# Changing a minibinder against ApaG

The target is protein ApaG from Colwellia.

Target sequence: MKENSTLSTVESNAIGYDISVSVKTEYIAAQLIENEKNYVFSYTISITNNSNKSVKLLSRYWLITDGDNNTSTVAGEGVIGKQPIIAPENTYTYTSGCILKTPVGTMQGHYQMLSDDRDLQQVEIPVFGLAQPNILN

Starting binder sequence: MQRFLLKVEDIDEEIKRRSRELIEEFIREYRAFYGDRSGVDVTLYEDGSAEIYGGDEELTIAIVLLIRFLKRNGYDPKLRKISKKEI

Folding the sequences together gives this model.
């Protein structure tokens, strides 16, 4: 495959029931940082609220695993500095980035969502891959 | 907090000028979209390089998106981490 992006669709229905999450990733470039090769990726998340209540994205958690099984975590309030409110039938889309020490890796995690000021729910994001295209033996 | 230098490596004055224009365009759009929560400071130099300073996550987002922007416009930026400097 010669494309710099990979479309992955991930649907989360653990808690929250009616929230869909899709992910599109893109390999951007390799960079030498402190004499070590680093691999730059972007990922674009689309969150669709299929419920009949508005939800506010409160926080995210990411577990990032590289090709050598080294892990790191990212957690905090909102996404890209925002806590969007997603109305019923609406989709919120954002792009963020990740720099790995290997040309392949994975991400997984969850969001914490608050519906109509009462229900706190966790929306799971099953694992998705980050990969440099055209990796040959 | 971290600090990086990003540069499109070339001695051509036209490439320096064009890359500087692109970085200025990116900064305007990035700050318009991310507003008060951008969390990064950017300094452009006459040689077309950009120094980017901010918190780890905000810096990563800005760097990734800037590199993507420049590459989509046909430039190949190089990133270097720097420990401390001010002019």
């Amino acid at each position: 495959m010669k494309e710099n992006s990979t479309l992955s669709t991930v649907e989360s229905n653990a808690i929250g029931y009616d929230i869909s999450v899709s992910v599109k990733t893109e390999y951007i470039a390799a960079q030498l940082i402190e004499n070590e090769k680093n691999y730059v990726f972007s990922y674009t998340i689309s969150i669709t609220n299929n419920s009949n209540k508005s939800v506010k994205l409160l926080s995210r958690y990411w577990l990032i695993t590289d090709g050598d099984n080294n892990t790191s975590t990212v957690a905090g309030e909102g996404v890209i500095g925002k806590q969007p409110i997603i109305a019923p039938e609406n989709t919120y889309t954002y792009t963020s980035g990740c720099i790995l020490k290997t040309p392949v890796g994975t991400m997984q995690g969850h969001y914490q969502m608050l519906s109509d000021d009462r229900d706190l729910q966790q929306v799971e994001i099953p694992v998705f891959g980050l990969a440099q295209p055209n990796i040959l033996n | 907090m971290q600090r990086f230098l990003l540069k499109v490596e070339d001695i051509d004055e036209e490439i320096k000028r064009r890359s500087r224009e692109l970085i200025e365009e990116f900064i305007r759009e990035y700050r318009a979209f991310y507003g008060d929560r951008s969390g990064v400071d950017v300094t452009l130099y006459e040689d077309g390089s950009a120094e980017i300073y901010g918190g780890d996550e905000e810096l990563t987002i800005a760097i990734v998106l800037l590199i993507r922007f420049l590459k989509r416009n046909g430039y190949d930026p190089k990133l270097r981490k720097i420990s401390k400097k001010e002019i």

All structures and binding outcomes described here are predicted by computation, and none has been measured.

## Trial 1: R37Q, V64Y, L65F and R72W

With the starting binder as the reference, what happens when helix 2 takes on three aromatic rings, V64Y, L65F and R72W, alongside R37Q in a loop?

Result: The predicted effect is strongly negative. In the reference, binder V64 rests against target V40, S42, G97 and I99, L65 meets target T95, R72 forms a salt bridge with target E26, and R37 grazes target G81. The variant cannot be placed reliably on the target. Crowding at position 64 is plausible, but no single change can be blamed.

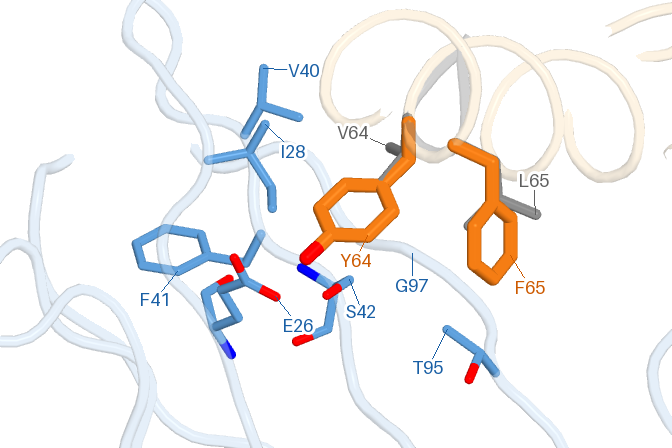
V64Y and L65F are laid onto the earlier design's pose, with old side chains in gray, new ones in orange, and target residues including V40, S42, T95 and G97 in blue. Throughout, dashed lines are the polar contacts of just the one model drawn; the text follows the consensus of the predictions, so the two can differ.

## Trial 2: E57Y

How does helix 2 respond when E57Y trades a negative charge for a ring?

Result: The change is predicted to be tolerated, with no clear gain, so the reference stays. The salt bridge from binder E57 to target R60 gives way to tyrosine packing against target R60 and V74. Rings can lie favorably against arginine, which may offset the lost charge pair.

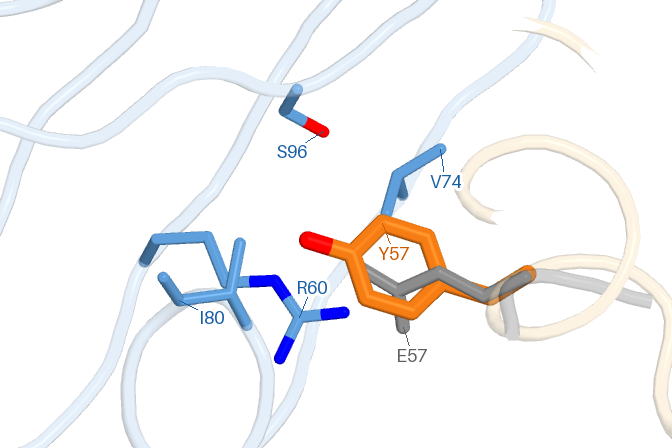
E57Y is shown with target R60 and V74.

## Trial 3: I67F

What does a larger hydrophobic side chain, I67F, do in helix 2?

Result: It is predicted to be severely damaging. Binder I67 touches target I28 and Q31, whereas phenylalanine touches A29 and Q31. Binder V64 also loses target I99, and K71 loses target I28, suggesting that the ring nudges the helix out of register.

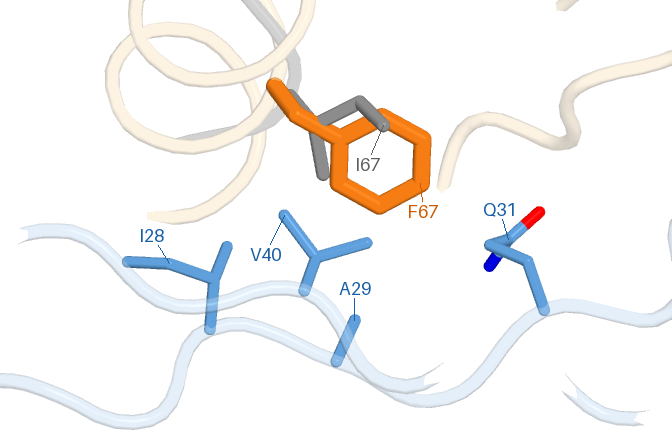
I67F appears beside target I28, A29, Q31 and V40.

## Trial 4: F33V, R68Y, K71I and K81N

Suppose F33V in helix 1 joins R68Y and K71I in helix 2 and K81N in strand 4. What follows?

Result: The predicted effect is sharply negative. In the reference, binder F33 packs against target I80 and makes a backbone hydrogen bond to K82. Binder R68 pairs with target E26 and leans on I28, while K71 meets target I28 and A29, and K81 meets target E34. With no dependable model of the new complex, the cause remains open.

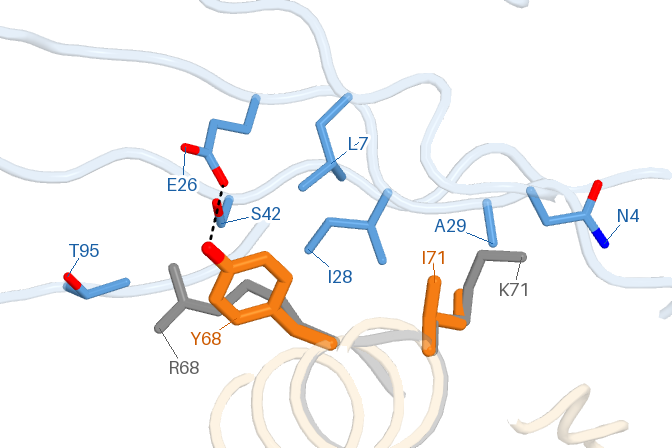
R68Y and K71I are drawn near target E26, I28 and A29.

## Trial 5: L79F

In strand 4, how does phenylalanine compare with leucine in L79F?

Result: This change is predicted to be highly damaging. Binder L79 makes a backbone hydrogen bond to target Q31 and nestles against Q31 and I33, but F79 only brushes Q31 and L32. Binder I67 loses Q31 too. Gains elsewhere, including a salt bridge from binder K81 to target E34, do not compensate. A poorly fitting side chain apparently can cost a backbone bond.

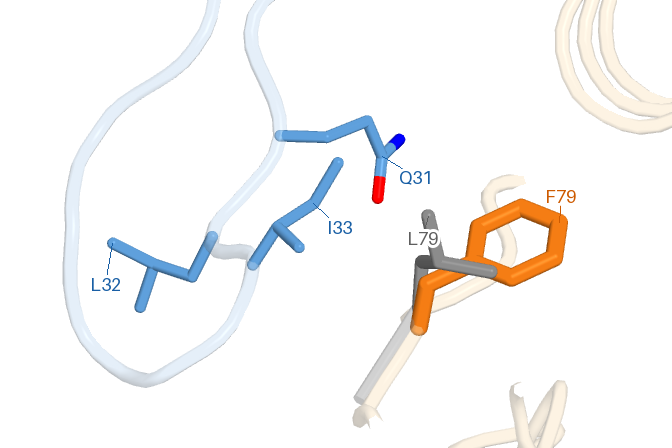
L79F is shown with target Q31, L32 and I33.

## Trial 6: F33W, T60F, I61N and R68S

What comes of combining F33W in helix 1 with T60F, I61N and R68S in helix 2?

Result: The predicted effect is strongly negative, and no reliable binding arrangement emerges. In the reference, binder F33 engages target I80 and K82, T60 lies against target I99, and I61 skims target I80 and S96. Serine cannot reproduce the salt bridge from binder R68 to target E26, one possible cause among several.

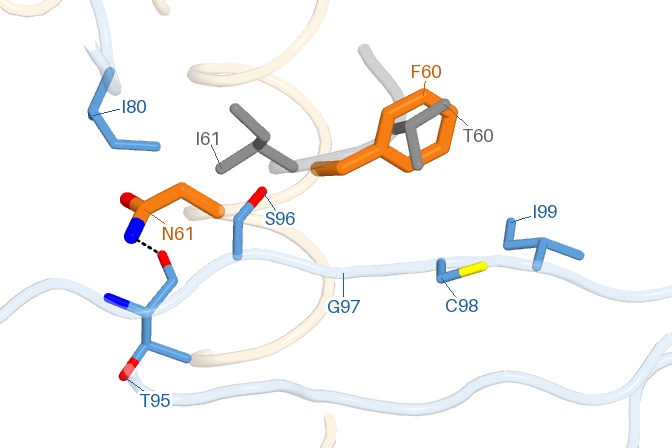
T60F and I61N appear with target I80, S96 and I99.

## Trial 7: R68N

What if R68N alone puts a shorter, neutral side chain into helix 2?

Result: The change is predicted to be very damaging. Asparagine still touches target I28, but the salt bridge to target E26 disappears. Position 68 therefore seems to need length and positive charge.

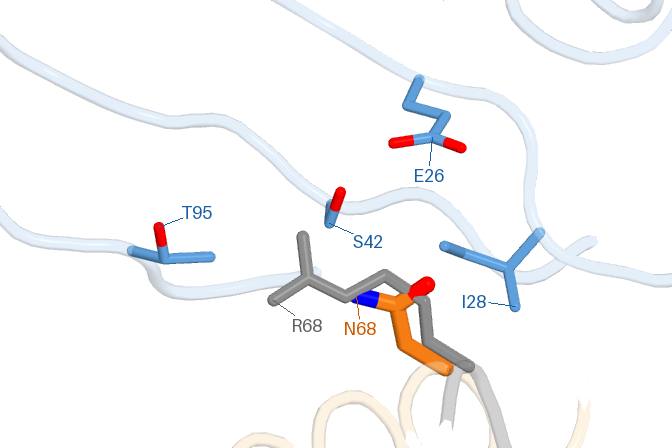
R68N is drawn beside target E26, I28 and S42.

## Trial 8: F4M, V64Q, L65Q and K78H

How does the binder fare with V64Q and L65Q in helix 2, F4M in strand 1 and K78H in strand 4?

Result: A large negative effect is predicted, with the binder's placement left uncertain. In the reference, binder F4 contacts target I33 and K78 grazes target Q31. Binder V64 and L65 cover the strand surface around target V40, I99 and T95. Burying polar amides there could be costly, although this trial does not isolate them.

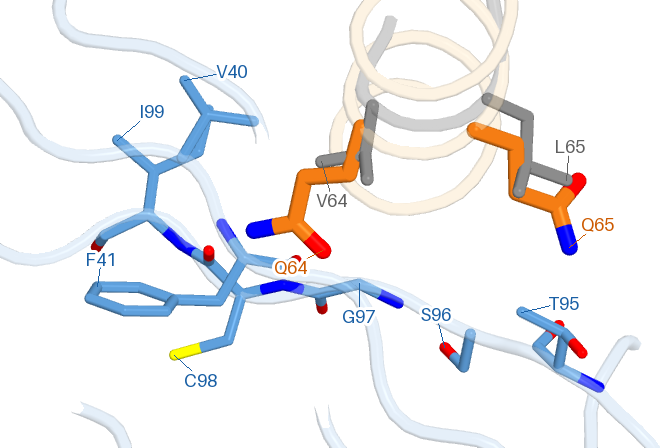
V64Q and L65Q are laid onto the earlier design's pose near target V40, T95, G97 and I99.

## Trial 9: F33L, R37K, E57L and K81M

Consider F33L in helix 1, R37K in the loop, E57L in helix 2 and K81M in strand 4. Which way does the prediction go?

Result: Together they are predicted to be severely damaging. The replaced residues touch target I80 and K82, G81 (faintly), R60 and E34, respectively. The variant has no trustworthy pose to explain the decline. Losing the R60 salt bridge seems insufficient, since E57Y is tolerated without it.

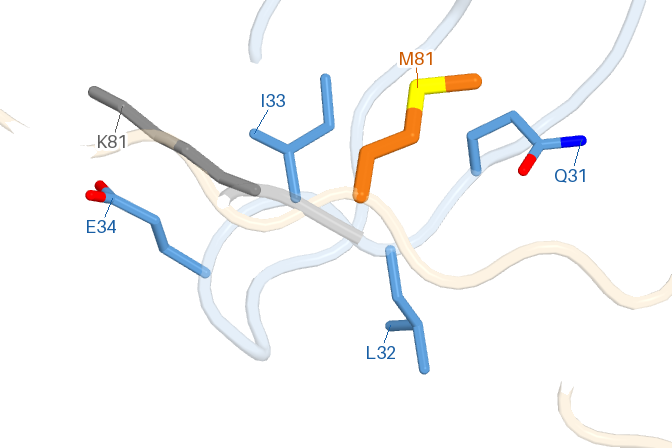
K81M is shown near target I33 and E34.

## Trial 10: T60Y

What happens when T60Y swaps a small helix 2 side chain for a large one?

Result: The predicted effect is strongly negative. Both threonine and tyrosine sit against target I99, so the contacts do not explain the difference.

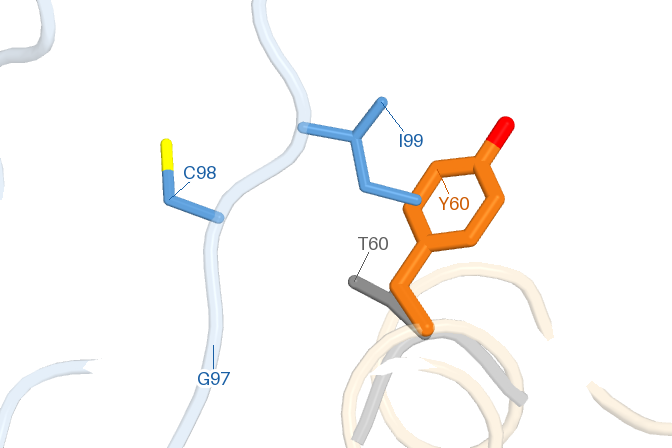
T60Y appears with target G97, C98 and I99.

## Trial 11: K71V

Farther along helix 2, what does K71V do by exchanging a long, charged side chain for a compact, nonpolar one?

Result: It is predicted to be advantageous, and this variant becomes the reference. Lysine touches target I28 and A29, while valine keeps only I28. New hydrogen bonds link binder Y34 to the backbone of target I80 and binder R68 to target S42. Valine may suit the hydrophobic I28 better and let the binder settle into these bonds.

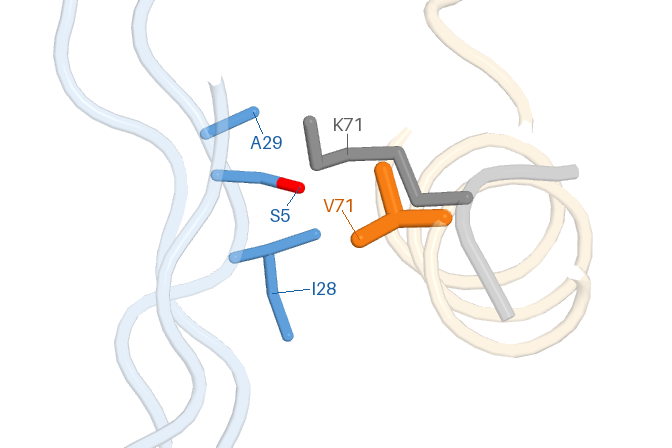
K71V is drawn with target I28 and A29.

## Trial 12: Y30W, E57D, R68K and R72K

What follows when Y30W in helix 1 accompanies three charge-preserving changes in helix 2, E57D, R68K and R72K?

Result: The predicted effect is positive, and all four join K71V in the reference. Binder D57 keeps the salt bridge to target R60. Binder K68 and K72 both still pair with target E26, and K68 retains its contact with I28 and hydrogen bond to S42. Position 30 has no consistent target contact before or after. These unchanged partners leave the gain unexplained, and no one change earns the credit.

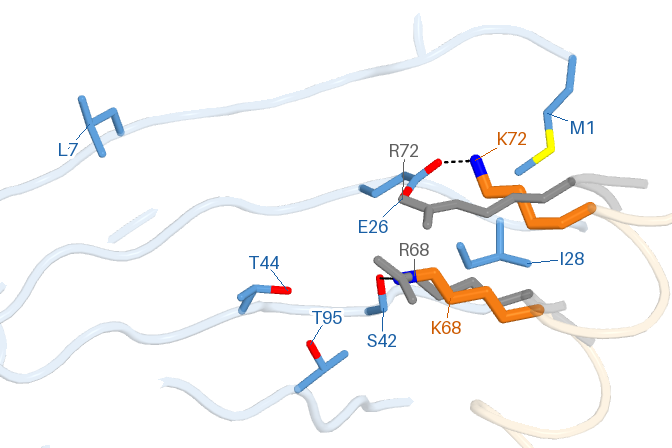
R68K and R72K are shown with target E26, I28 and S42.

## Trial 13: R37Y

How does the loop take an aromatic residue through R37Y?

Result: The predicted effect is about neutral, and the reference keeps R37. Neither side chain contacts the target consistently, which probably explains the indifference.

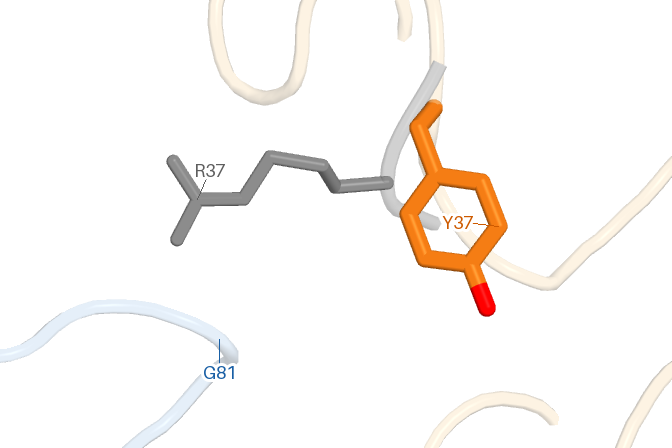
R37Y appears near target G81.

## Trial 14: L79Q

What does strand 4 make of L79Q, a polar replacement of similar size?

Result: The change is predicted to be highly damaging. Glutamine gives up leucine's packing against target Q31 and I33 and its backbone bond to Q31. Binder P77 loses its own backbone bond to Q31, F4 loses target I33, and I61 loses target I80. Despite new helix 2 contacts with target V40, V74 and I99, the strand seems to lose its anchor.

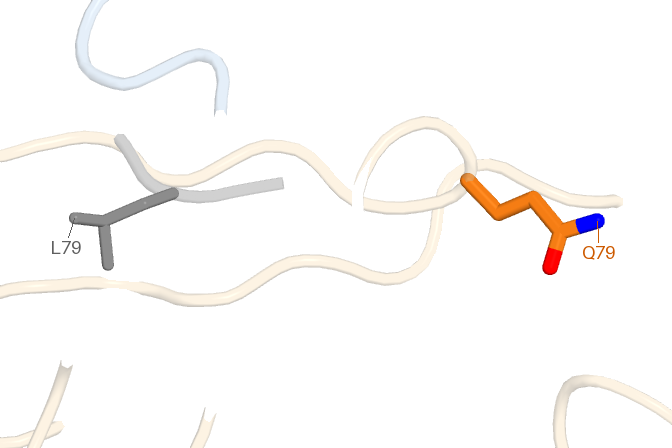
L79Q is shown with the old binder laid onto the new pose and no target residue close enough to draw.

## Trial 15: F33M, I61V, K78R and L79S

Where do F33M in helix 1, I61V in helix 2, and K78R and L79S in strand 4 lead?

Result: Their predicted effect is sharply negative. Binder positions 33 and 61 both stop packing against target I80, and M33 lacks the backbone bond to target K82. Binder R78 loses a faint contact with target Q31, and S79 lets go of Q31 and I33. Binder Y34 also loses its hydrogen bond to I80. The damage at 79 echoes earlier trials, but the other changes may contribute.

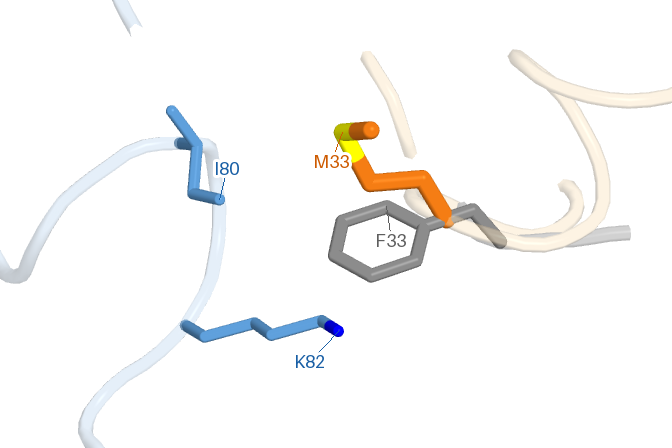
F33M is drawn beside target I80 and K82.

## Trial 16: I67L

What happens when I67L moves a side-chain branch in helix 2 without adding volume?

Result: It is predicted to be tolerated, about level with the reference, which keeps I67. Leucine preserves the contact with target Q31 and adds V40, while binder T60 and L65 regain target I99 and T95. Set beside I67F, this suggests that size matters more here than branching.

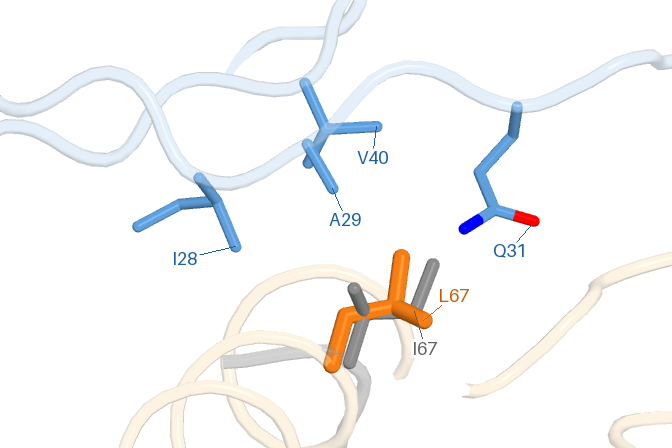
I67L is shown with target Q31 and V40.

## Trial 17: F33W, Y34I, P77S and K78N

What results from F33W and Y34I in helix 1 together with P77S and K78N in strand 4?

Result: The set is predicted to be very damaging. Binder W33 preserves the contacts with target I80 and K82, S77 keeps the backbone bond to target Q31, and N78 still grazes Q31. However, I34 loses tyrosine's hydrogen bond to target I80 and scarcely reaches it, and binder I61 loses I80 too. Y34I is the likeliest cause, though it is not tested alone.

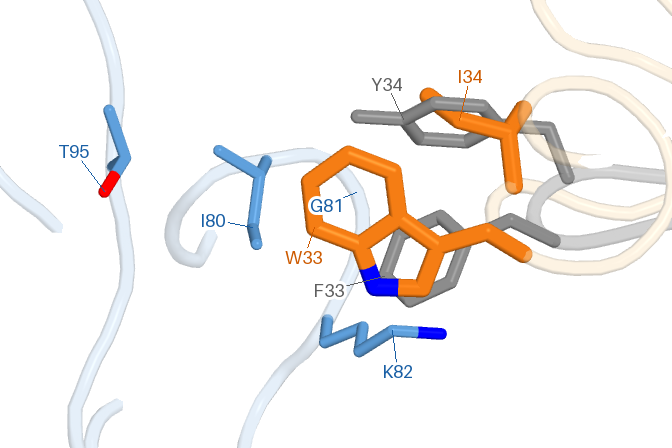
F33W and Y34I appear with target I80, G81 and K82.

## The final design

The best design comes from trial 12 and carries Y30W, E57D, R68K, K71V and R72K. Relative to the start, the predicted effect is strongly positive, and the interface is modelled with confidence.

Final sequence: MQRFLLKVEDIDEEIKRRSRELIEEFIREWRAFYGDRSGVDVTLYEDGSAEIYGGDDELTIAIVLLIKFLVKNGYDPKLRKISKKEI

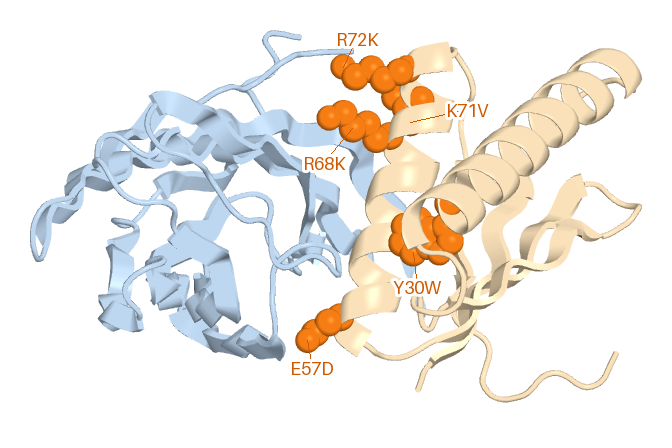
The whole final complex shows the target in pale blue and the binder in pale orange, with side chains that differ from the start as orange spheres.

## What does ApaG want from a binder?

On helix 2, the predictions favor compact hydrophobic side chains against the target's strands: valine at 71, isoleucine or leucine at 67, and probably valine at 64, which is changed only in combinations. They also favor long, positive side chains at 68 and probably 72, facing target E26. Position 57 can meet target R60 with either an acid or tyrosine.

On strand 4, the predictions favor leucine at 79 against target Q31 and I33, with backbone bonds from binder 77 and 79 to Q31. Around target I80, they support keeping binder F33, Y34 and I61, though that evidence comes from combined changes.

The clearest predicted liabilities are tyrosine at 60, phenylalanine at 67 or 79, a polar residue at 79, and a short, neutral residue at 68.